Substitutions in a nanobody designed against a Methylococcales toxin

The target was a toxin from Methylococcales: MQIKKTVLADEDLVDIYLYGSQNFGQSQAERYFAEINQAFSFLAVNPWVANERPEFVPPARIHPHGKHLIVYTVEDDFLLIVRVLHQRMDIKQHI

The starting nanobody, numbered sequentially rather than by an antibody scheme, was: DVQLVESGGGLVQPGGSLRLSCAASESIYGISVLAWYRQGPGEQRELVAVILSDSPAKYADSVKGRFTISRDNAKNMVYLLMSNLRPEDTAVYYCNRFVDDPWGQGTQVTVSS

A model of the two together, with the target as the first chain:
Amino acid sequence: MQIKKTVLADEDLVDIYLYGSQNFGQSQAERYFAEINQAFSFLAVNPWVANERPEFVPPARIHPHGKHLIVYTVEDDFLLIVRVLHQRMDIKQHI
Amino acid sequence: DVQLVESGGGLVQPGGSLRLSCAASESIYGISVLAWYRQGPGEQRELVAVILSDSPAKYADSVKGRFTISRDNAKNMVYLLMSNLRPEDTAVYYCNRFVDDPWGQGTQVTVSS
Repeated sequence: MQIKKTVLADEDLVDIYLYGSQNFGQSQAERYFAEINQAFSFLAVNPWVANERPEFVPPARIHPHGKHLIVYTVEDDFLLIVRVLHQRMDIKQHI
Repeated sequence: DVQLVESGGGLVQPGGSLRLSCAASESIYGISVLAWYRQGPGEQRELVAVILSDSPAKYADSVKGRFTISRDNAKNMVYLLMSNLRPEDTAVYYCNRFVDDPWGQGTQVTVSS
């Protein structure tokens, strides 16, 4: 399944990378970013591993990785990464 | 995928300016994130500036206020305007999509009095 990202998801990833690079060093930021991309690939193969959350419009699925939550939807021919939010954020306020 | 080739580096005095160019082998219109990185002598490669399709550019703290990233989708170009250069800005500069692609040869910037 092909992976696509929203503009906001790309911005989330840039923010995660910059924060990690500045606070934990470039090598750790790159490793964590690689782990997130591996999680995207896992979800592209196993998109149904998380249940739809009907409290969102449109309904979305949430997969945790590290300190972040991957918010995604399954489209006809692709997986859409909607957001990548810190685990302490209120998801409804940021979707 | 898209090949990105950096150019415009050189020797410059402290306080000087340079404009780096990044030429893409095909259209960058659909690429949502484009970035400049740098790697100084004996250092790890670091993210310097990022341009997003619909959001303000983002910068590492060390270059904020001095560097400006831009893109020209019609010419398939990404630029880095560097101003008020310092010796610590000496590095090989790389243009890439955000983290995932193979690195090009880069372009050397040397800031020395």

Every structure and outcome here was predicted by computation, and none was confirmed by experiment.

1. D54N, F98V and D100F rendered the binder, by prediction, less potent at binding the target than the starting design. In CDR3, F98 had rested against target L13, V14, Y17 and F33, while D100 had no lasting partner, and D54 in CDR2 only grazed target V7. The variant could not be placed reliably on the target. Valine may have been too small for that hydrophobic patch, although its effect was not isolated.

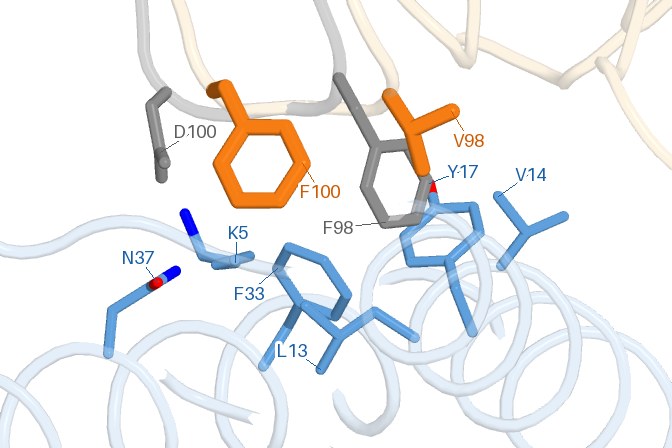
F98V and D100F are shown with target L13, V14, Y17 and F33, with old side chains gray, new ones orange and target residues blue. In every panel, a dashed line is a polar contact in that particular model; the description keeps to bonds found in a majority of the models.

2. The predicted binding verdict for L52K and D54N, both in CDR2: worsened. Binder L52 had lain against target D10 and E11. A lysine might seem suited to those acids, but no dependable binding arrangement emerged, suggesting that nonpolar packing mattered more here than opposite charge.

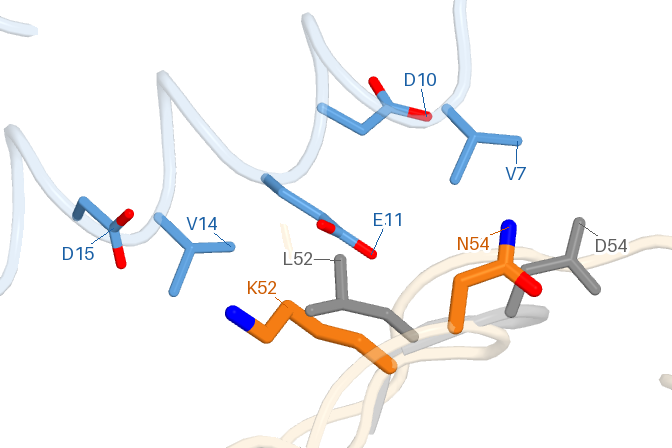
L52K and D54N are shown with target V7, D10, E11, V14 and D15.

3. S55K and F98V made predicted binding far weaker. The pair removed both the CDR2 serine that hydrogen-bonded to target E11 and the CDR3 ring that covered the hydrophobic patch. The binder's position became uncertain, and either loss could have been responsible.

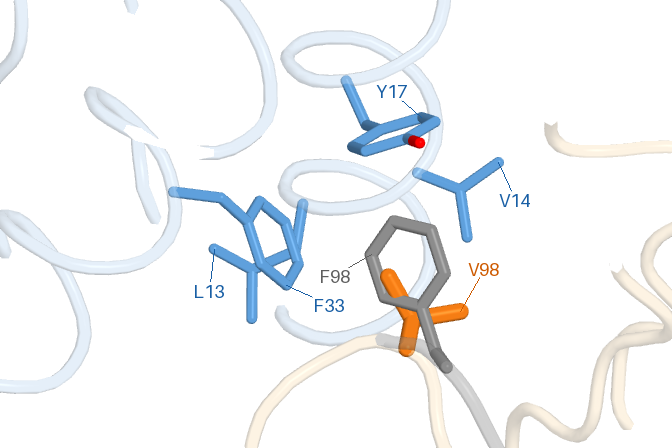
F98V is shown with target L13, V14, Y17 and F33.

4. When S32F and V99T were introduced, the computed verdict for binding was severe impairment, so the starting design remained the best design so far. S32 in CDR1 had hydrogen-bonded to target D10, which a phenylalanine side chain cannot do. V99 in CDR3 had leaned on target Y17 and F33, where threonine's hydroxyl was perhaps unwelcome. No reliable complex was available to check either idea.

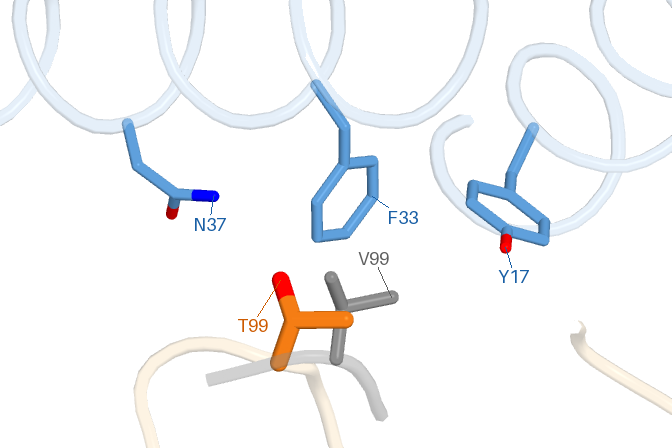
V99T is shown with target Y17, F33 and N37.

5. V33I and V99M rendered the binder more potent in predicted binding, and both were carried forward. In CDR1, I33 kept valine's contact with target D10 and also reached V14. Binder M99 stayed against target Y17 and F33 while extending to E30, and binder S55 gained packing against target E11. The longer nonpolar side chains probably filled the interface more fully.

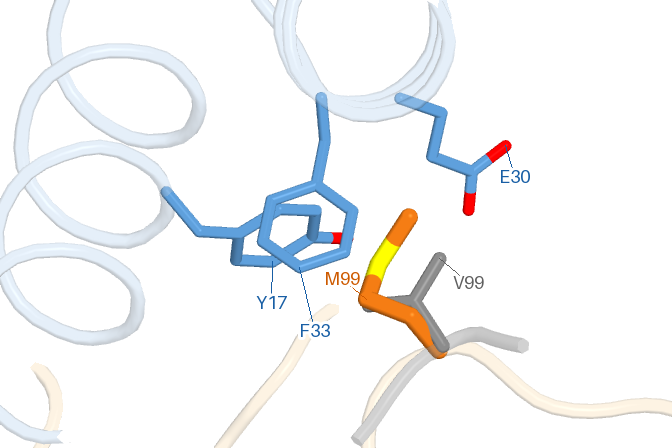
V99M is shown with target Y17, E30 and F33.

6. The modelled binding verdict for L52K and K58E, against the best design so far: worsened. In CDR2, K52 formed a salt bridge with target D15 but gave up leucine's contact with D10. Binder K58 had lain along target E11, V14 and D15, bridging to D15, whereas E58 touched L18 and put a negative charge near D15. The new bridge apparently could not offset the repulsion and lost packing.

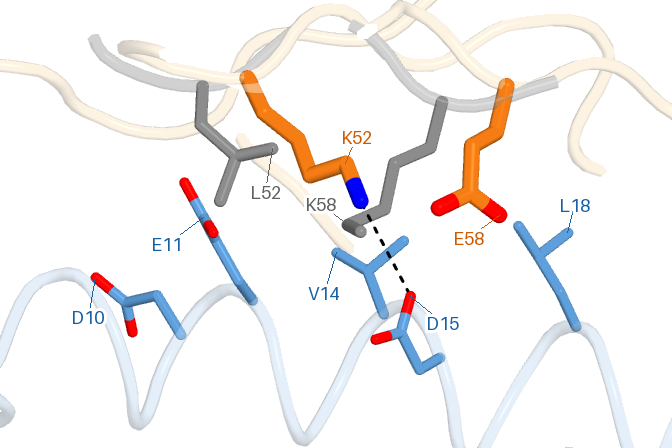
K58E and L52K are shown with target D10, E11, V14, D15 and L18.

7. S53R and S55G made predicted binding stronger, and both CDR2 substitutions were kept. Neither serine nor arginine at binder position 53 held a consistent contact at this step. Binder G55 lost serine's hydrogen bond and packing with target E11 and merely brushed V7, while binder P56 settled against E11. These contacts did not clearly explain the gain.

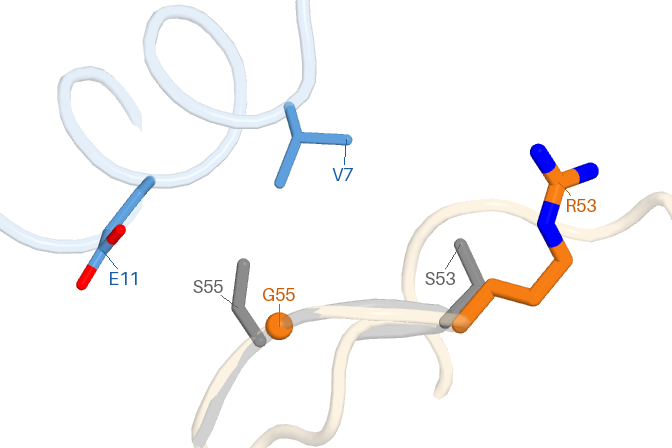
S55G and S53R are shown with target V7 and E11.

8. With I33R and Y59F introduced, the expected verdict for binding was impairment. Binder R33 gained a salt bridge with target D10, but lost isoleucine's contact with V14 and approached the positively charged target K5. Position 59 in CDR2 only skimmed the target before and after, so the arginine seemed the likelier cause.

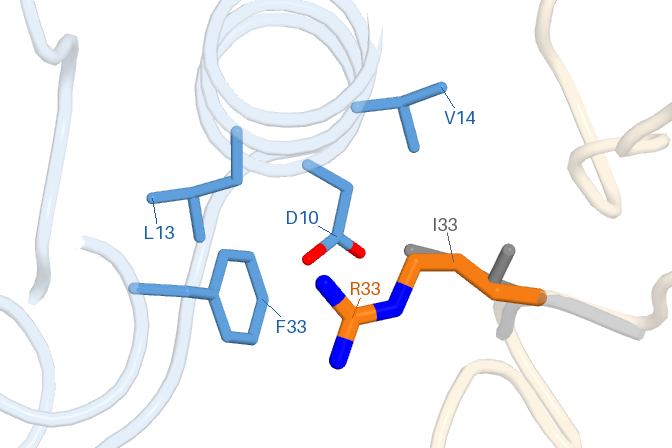
I33R is shown with target D10, L13, V14 and F33.

9. I33T and F98H left the binder far less potent in predicted binding than the best design so far. Binder I33 and F98 had both touched target V14, with F98 also meeting Y17 and F33. The variant had no trustworthy placement, plausibly because smaller, more polar side chains matched this nonpolar surface poorly.

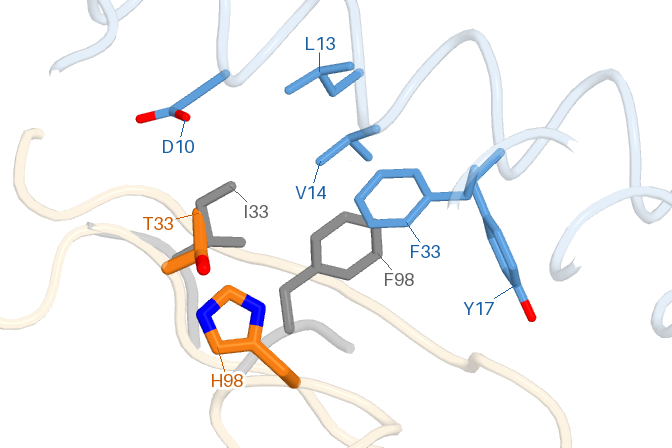
F98H and I33T, laid onto the earlier design's pose, are shown with target D10, L13, V14, Y17 and F33.

10. The computed binding verdict for S32R, Y59V and F98N: greatly worsened. The binder sat differently, with R32 lying against target Y17 and forming a salt bridge with E30, whereas serine had bonded to D10. Binder N98 and V59 had no stable partners. Losing the ring at position 98 may have released the original arrangement.

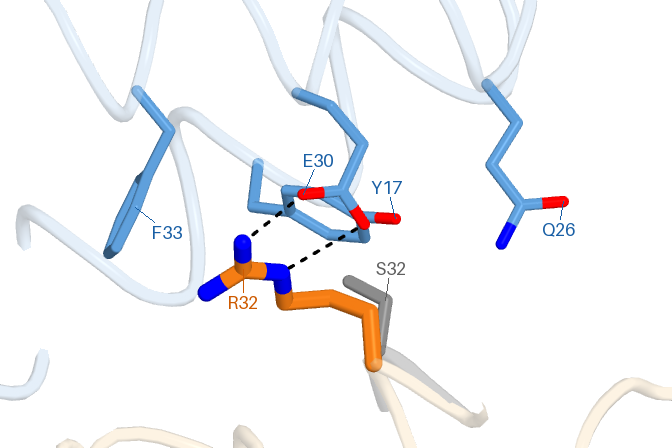
S32R is shown with target Y17, Q26, E30 and F33, with the old binder laid onto the new pose.

11. I33P and F98Y made modelled binding much weaker, and no convincing complex was obtained. Proline could have distorted CDR1 where isoleucine met target D10 and V14, and tyrosine could have pushed a hydroxyl into the patch around target Y17 and F33. This step could not separate the two possibilities.

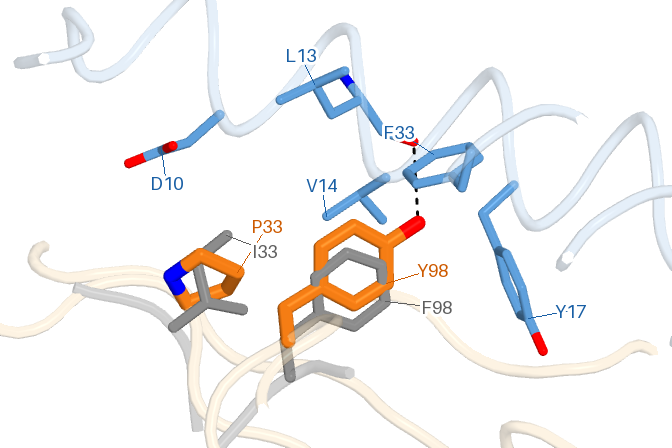
F98Y and I33P are shown with target D10, L13, V14, Y17 and F33.

12. Once L52W and K58H were introduced, the predicted verdict for binding was severe impairment. Binder K58 had formed salt bridges with target E11 and D15, which a shorter, mostly neutral histidine would struggle to keep. Tryptophan may also have been too bulky for leucine's place beside target D10 and E11. The new contacts could not be established.

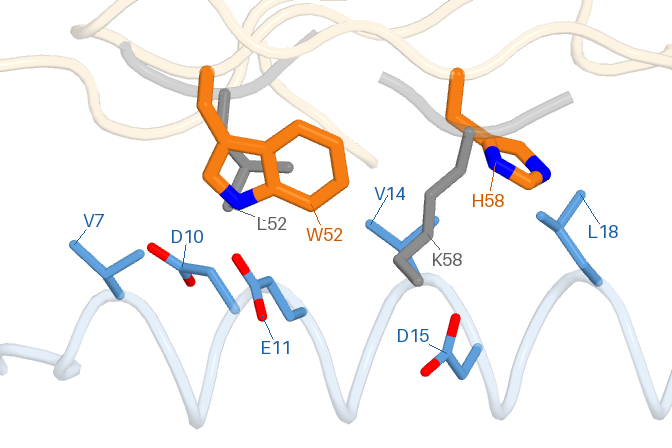
L52W and K58H are shown with target D10, E11, V14, D15 and L18.

13. I33Y and L52N rendered the binder far less potent in computed binding, with its position unresolved. Binder I33 and L52 had together covered target D10, E11 and V14. Tyrosine perhaps crowded this stretch of helix, while asparagine offered it less nonpolar surface.

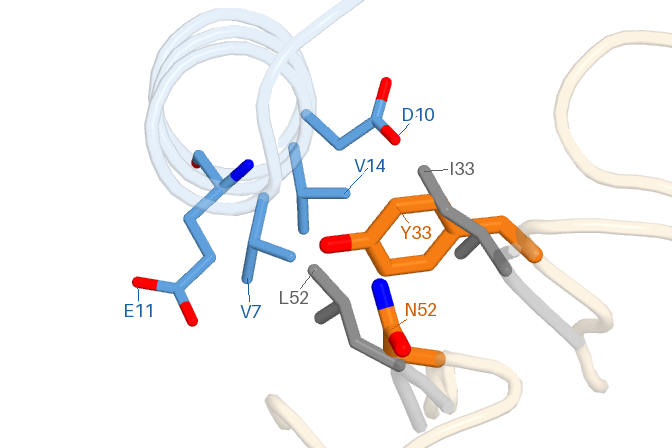
I33Y and L52N are shown with target V7, D10, E11 and V14.

14. The predicted binding verdict for V50A, L52F and P56S: greatly improved, and all three CDR2 substitutions were carried forward. Binder F52 retained target D10 and E11 and added V14, which the smaller A50 still touched. Binder S56 replaced proline's packing against target E11 with a hydrogen bond. Elsewhere, framework Q44 came against target Q26, although binder D54 now lay near the like-charged target E11. Alanine may have made room for the ring, but the gain could be assigned only to the group.

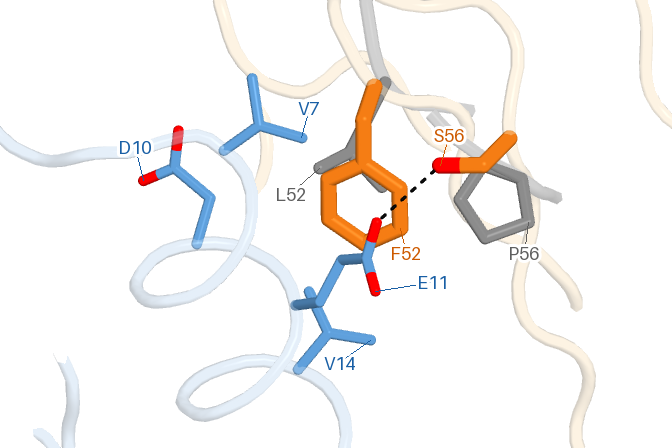
L52F and P56S are shown with target V7, D10, E11 and V14.

15. D54Y, F98W and M99K made predicted binding little different and were not retained. Binder Y54 shed the negative charge near target E11 and rested on V7. Binder W98 added target L13 to phenylalanine's contacts, and K99 kept target Y17 and F33 while forming a salt bridge with E30. However, binder Q44 and A50 lost their packing against target Q26 and V14, respectively, so gains and losses may have cancelled.

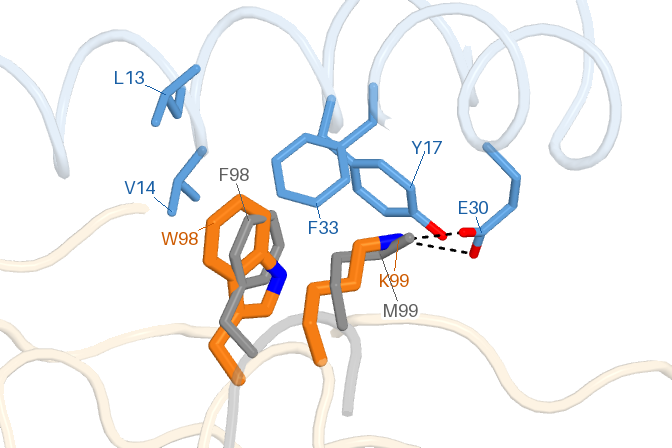
F98W and M99K are shown with target L13, V14, Y17, E30 and F33.

16. When I31V and D101S were introduced, the expected verdict for binding was essentially no change, and the best design so far stood. Neither position 31 in CDR1 nor position 101 in CDR3 consistently touched the target before or after, which probably explained the tolerance.

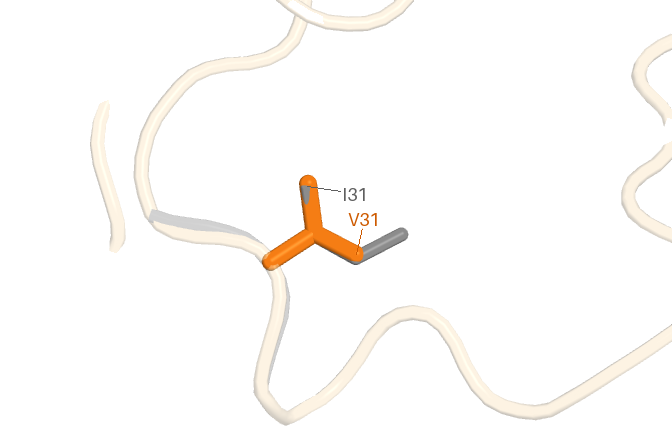
I31V is shown with no target residue near enough to draw.

17. F52Y, R53Q and F98I rendered the binder less potent in predicted binding and were discarded. By now, binder R53 had a salt bridge with target D10, a hydrogen bond to the K5 backbone and packing against V7, none of which glutamine kept. Binder Y52 held only target E11. The binder shifted, with I98 leaving target Y17 and F33 for K5, D10 and L13 while still touching V14. Framework Q44 and R45 lost their contacts with target Q26, and framework L47 lost target L18. Any of these losses could have contributed.

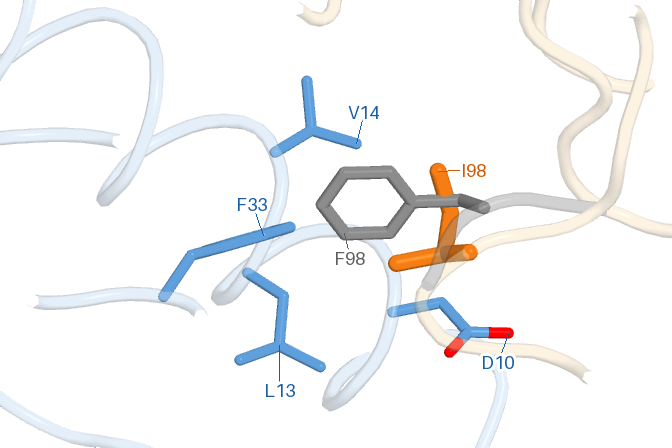
F98I is shown with target D10, L13, V14 and F33, with the old binder laid onto the new pose.

The best design overall came from step 14 and carried V33I, V50A, L52F, S53R, S55G, P56S and V99M. It was predicted to bind far better than the start, through a confidently modelled interface: DVQLVESGGGLVQPGGSLRLSCAASESIYGISILAWYRQGPGEQRELVAAIFRDGSAKYADSVKGRFTISRDNAKNMVYLLMSNLRPEDTAVYYCNRFMDDPWGQGTQVTVSS

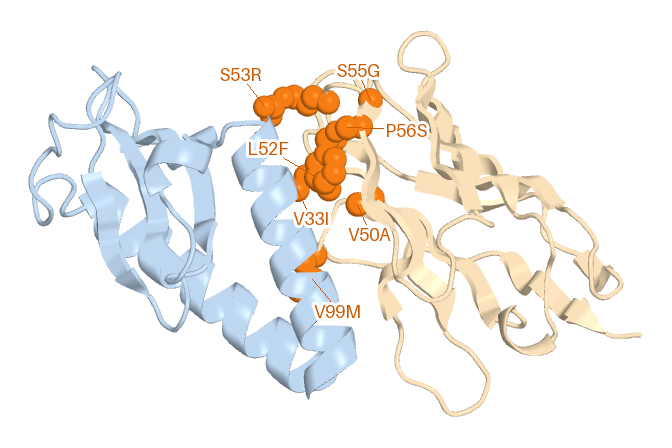
The whole final complex is shown with the target pale blue, the binder pale orange and side chains that differ from the start as orange spheres.

Because substitutions always came in groups, preferences at single positions remained inferences. The predictions favored nonpolar cover for target V14, Y17 and F33, supplied by isoleucine at binder position 33, phenylalanine at 52 alongside a small residue at 50, phenylalanine at 98 and methionine at 99. Tryptophan at 98 and lysine at 99 were tolerated in one combination. For the acidic target residues D10, E11 and D15, the favored binder partners were R53, the hydrogen-bonding S56 and K58, respectively. Framework L47 covered target Y17 and L18, while framework Q44 and R45 held target Q26.

The predictions disfavored designs with a smaller or more polar residue at binder position 98, with charged, polar or oversized residues at 33 or 52, with proline at 33, or without the lysine at 58. New salt bridges did not rescue designs that also gave up nonpolar packing.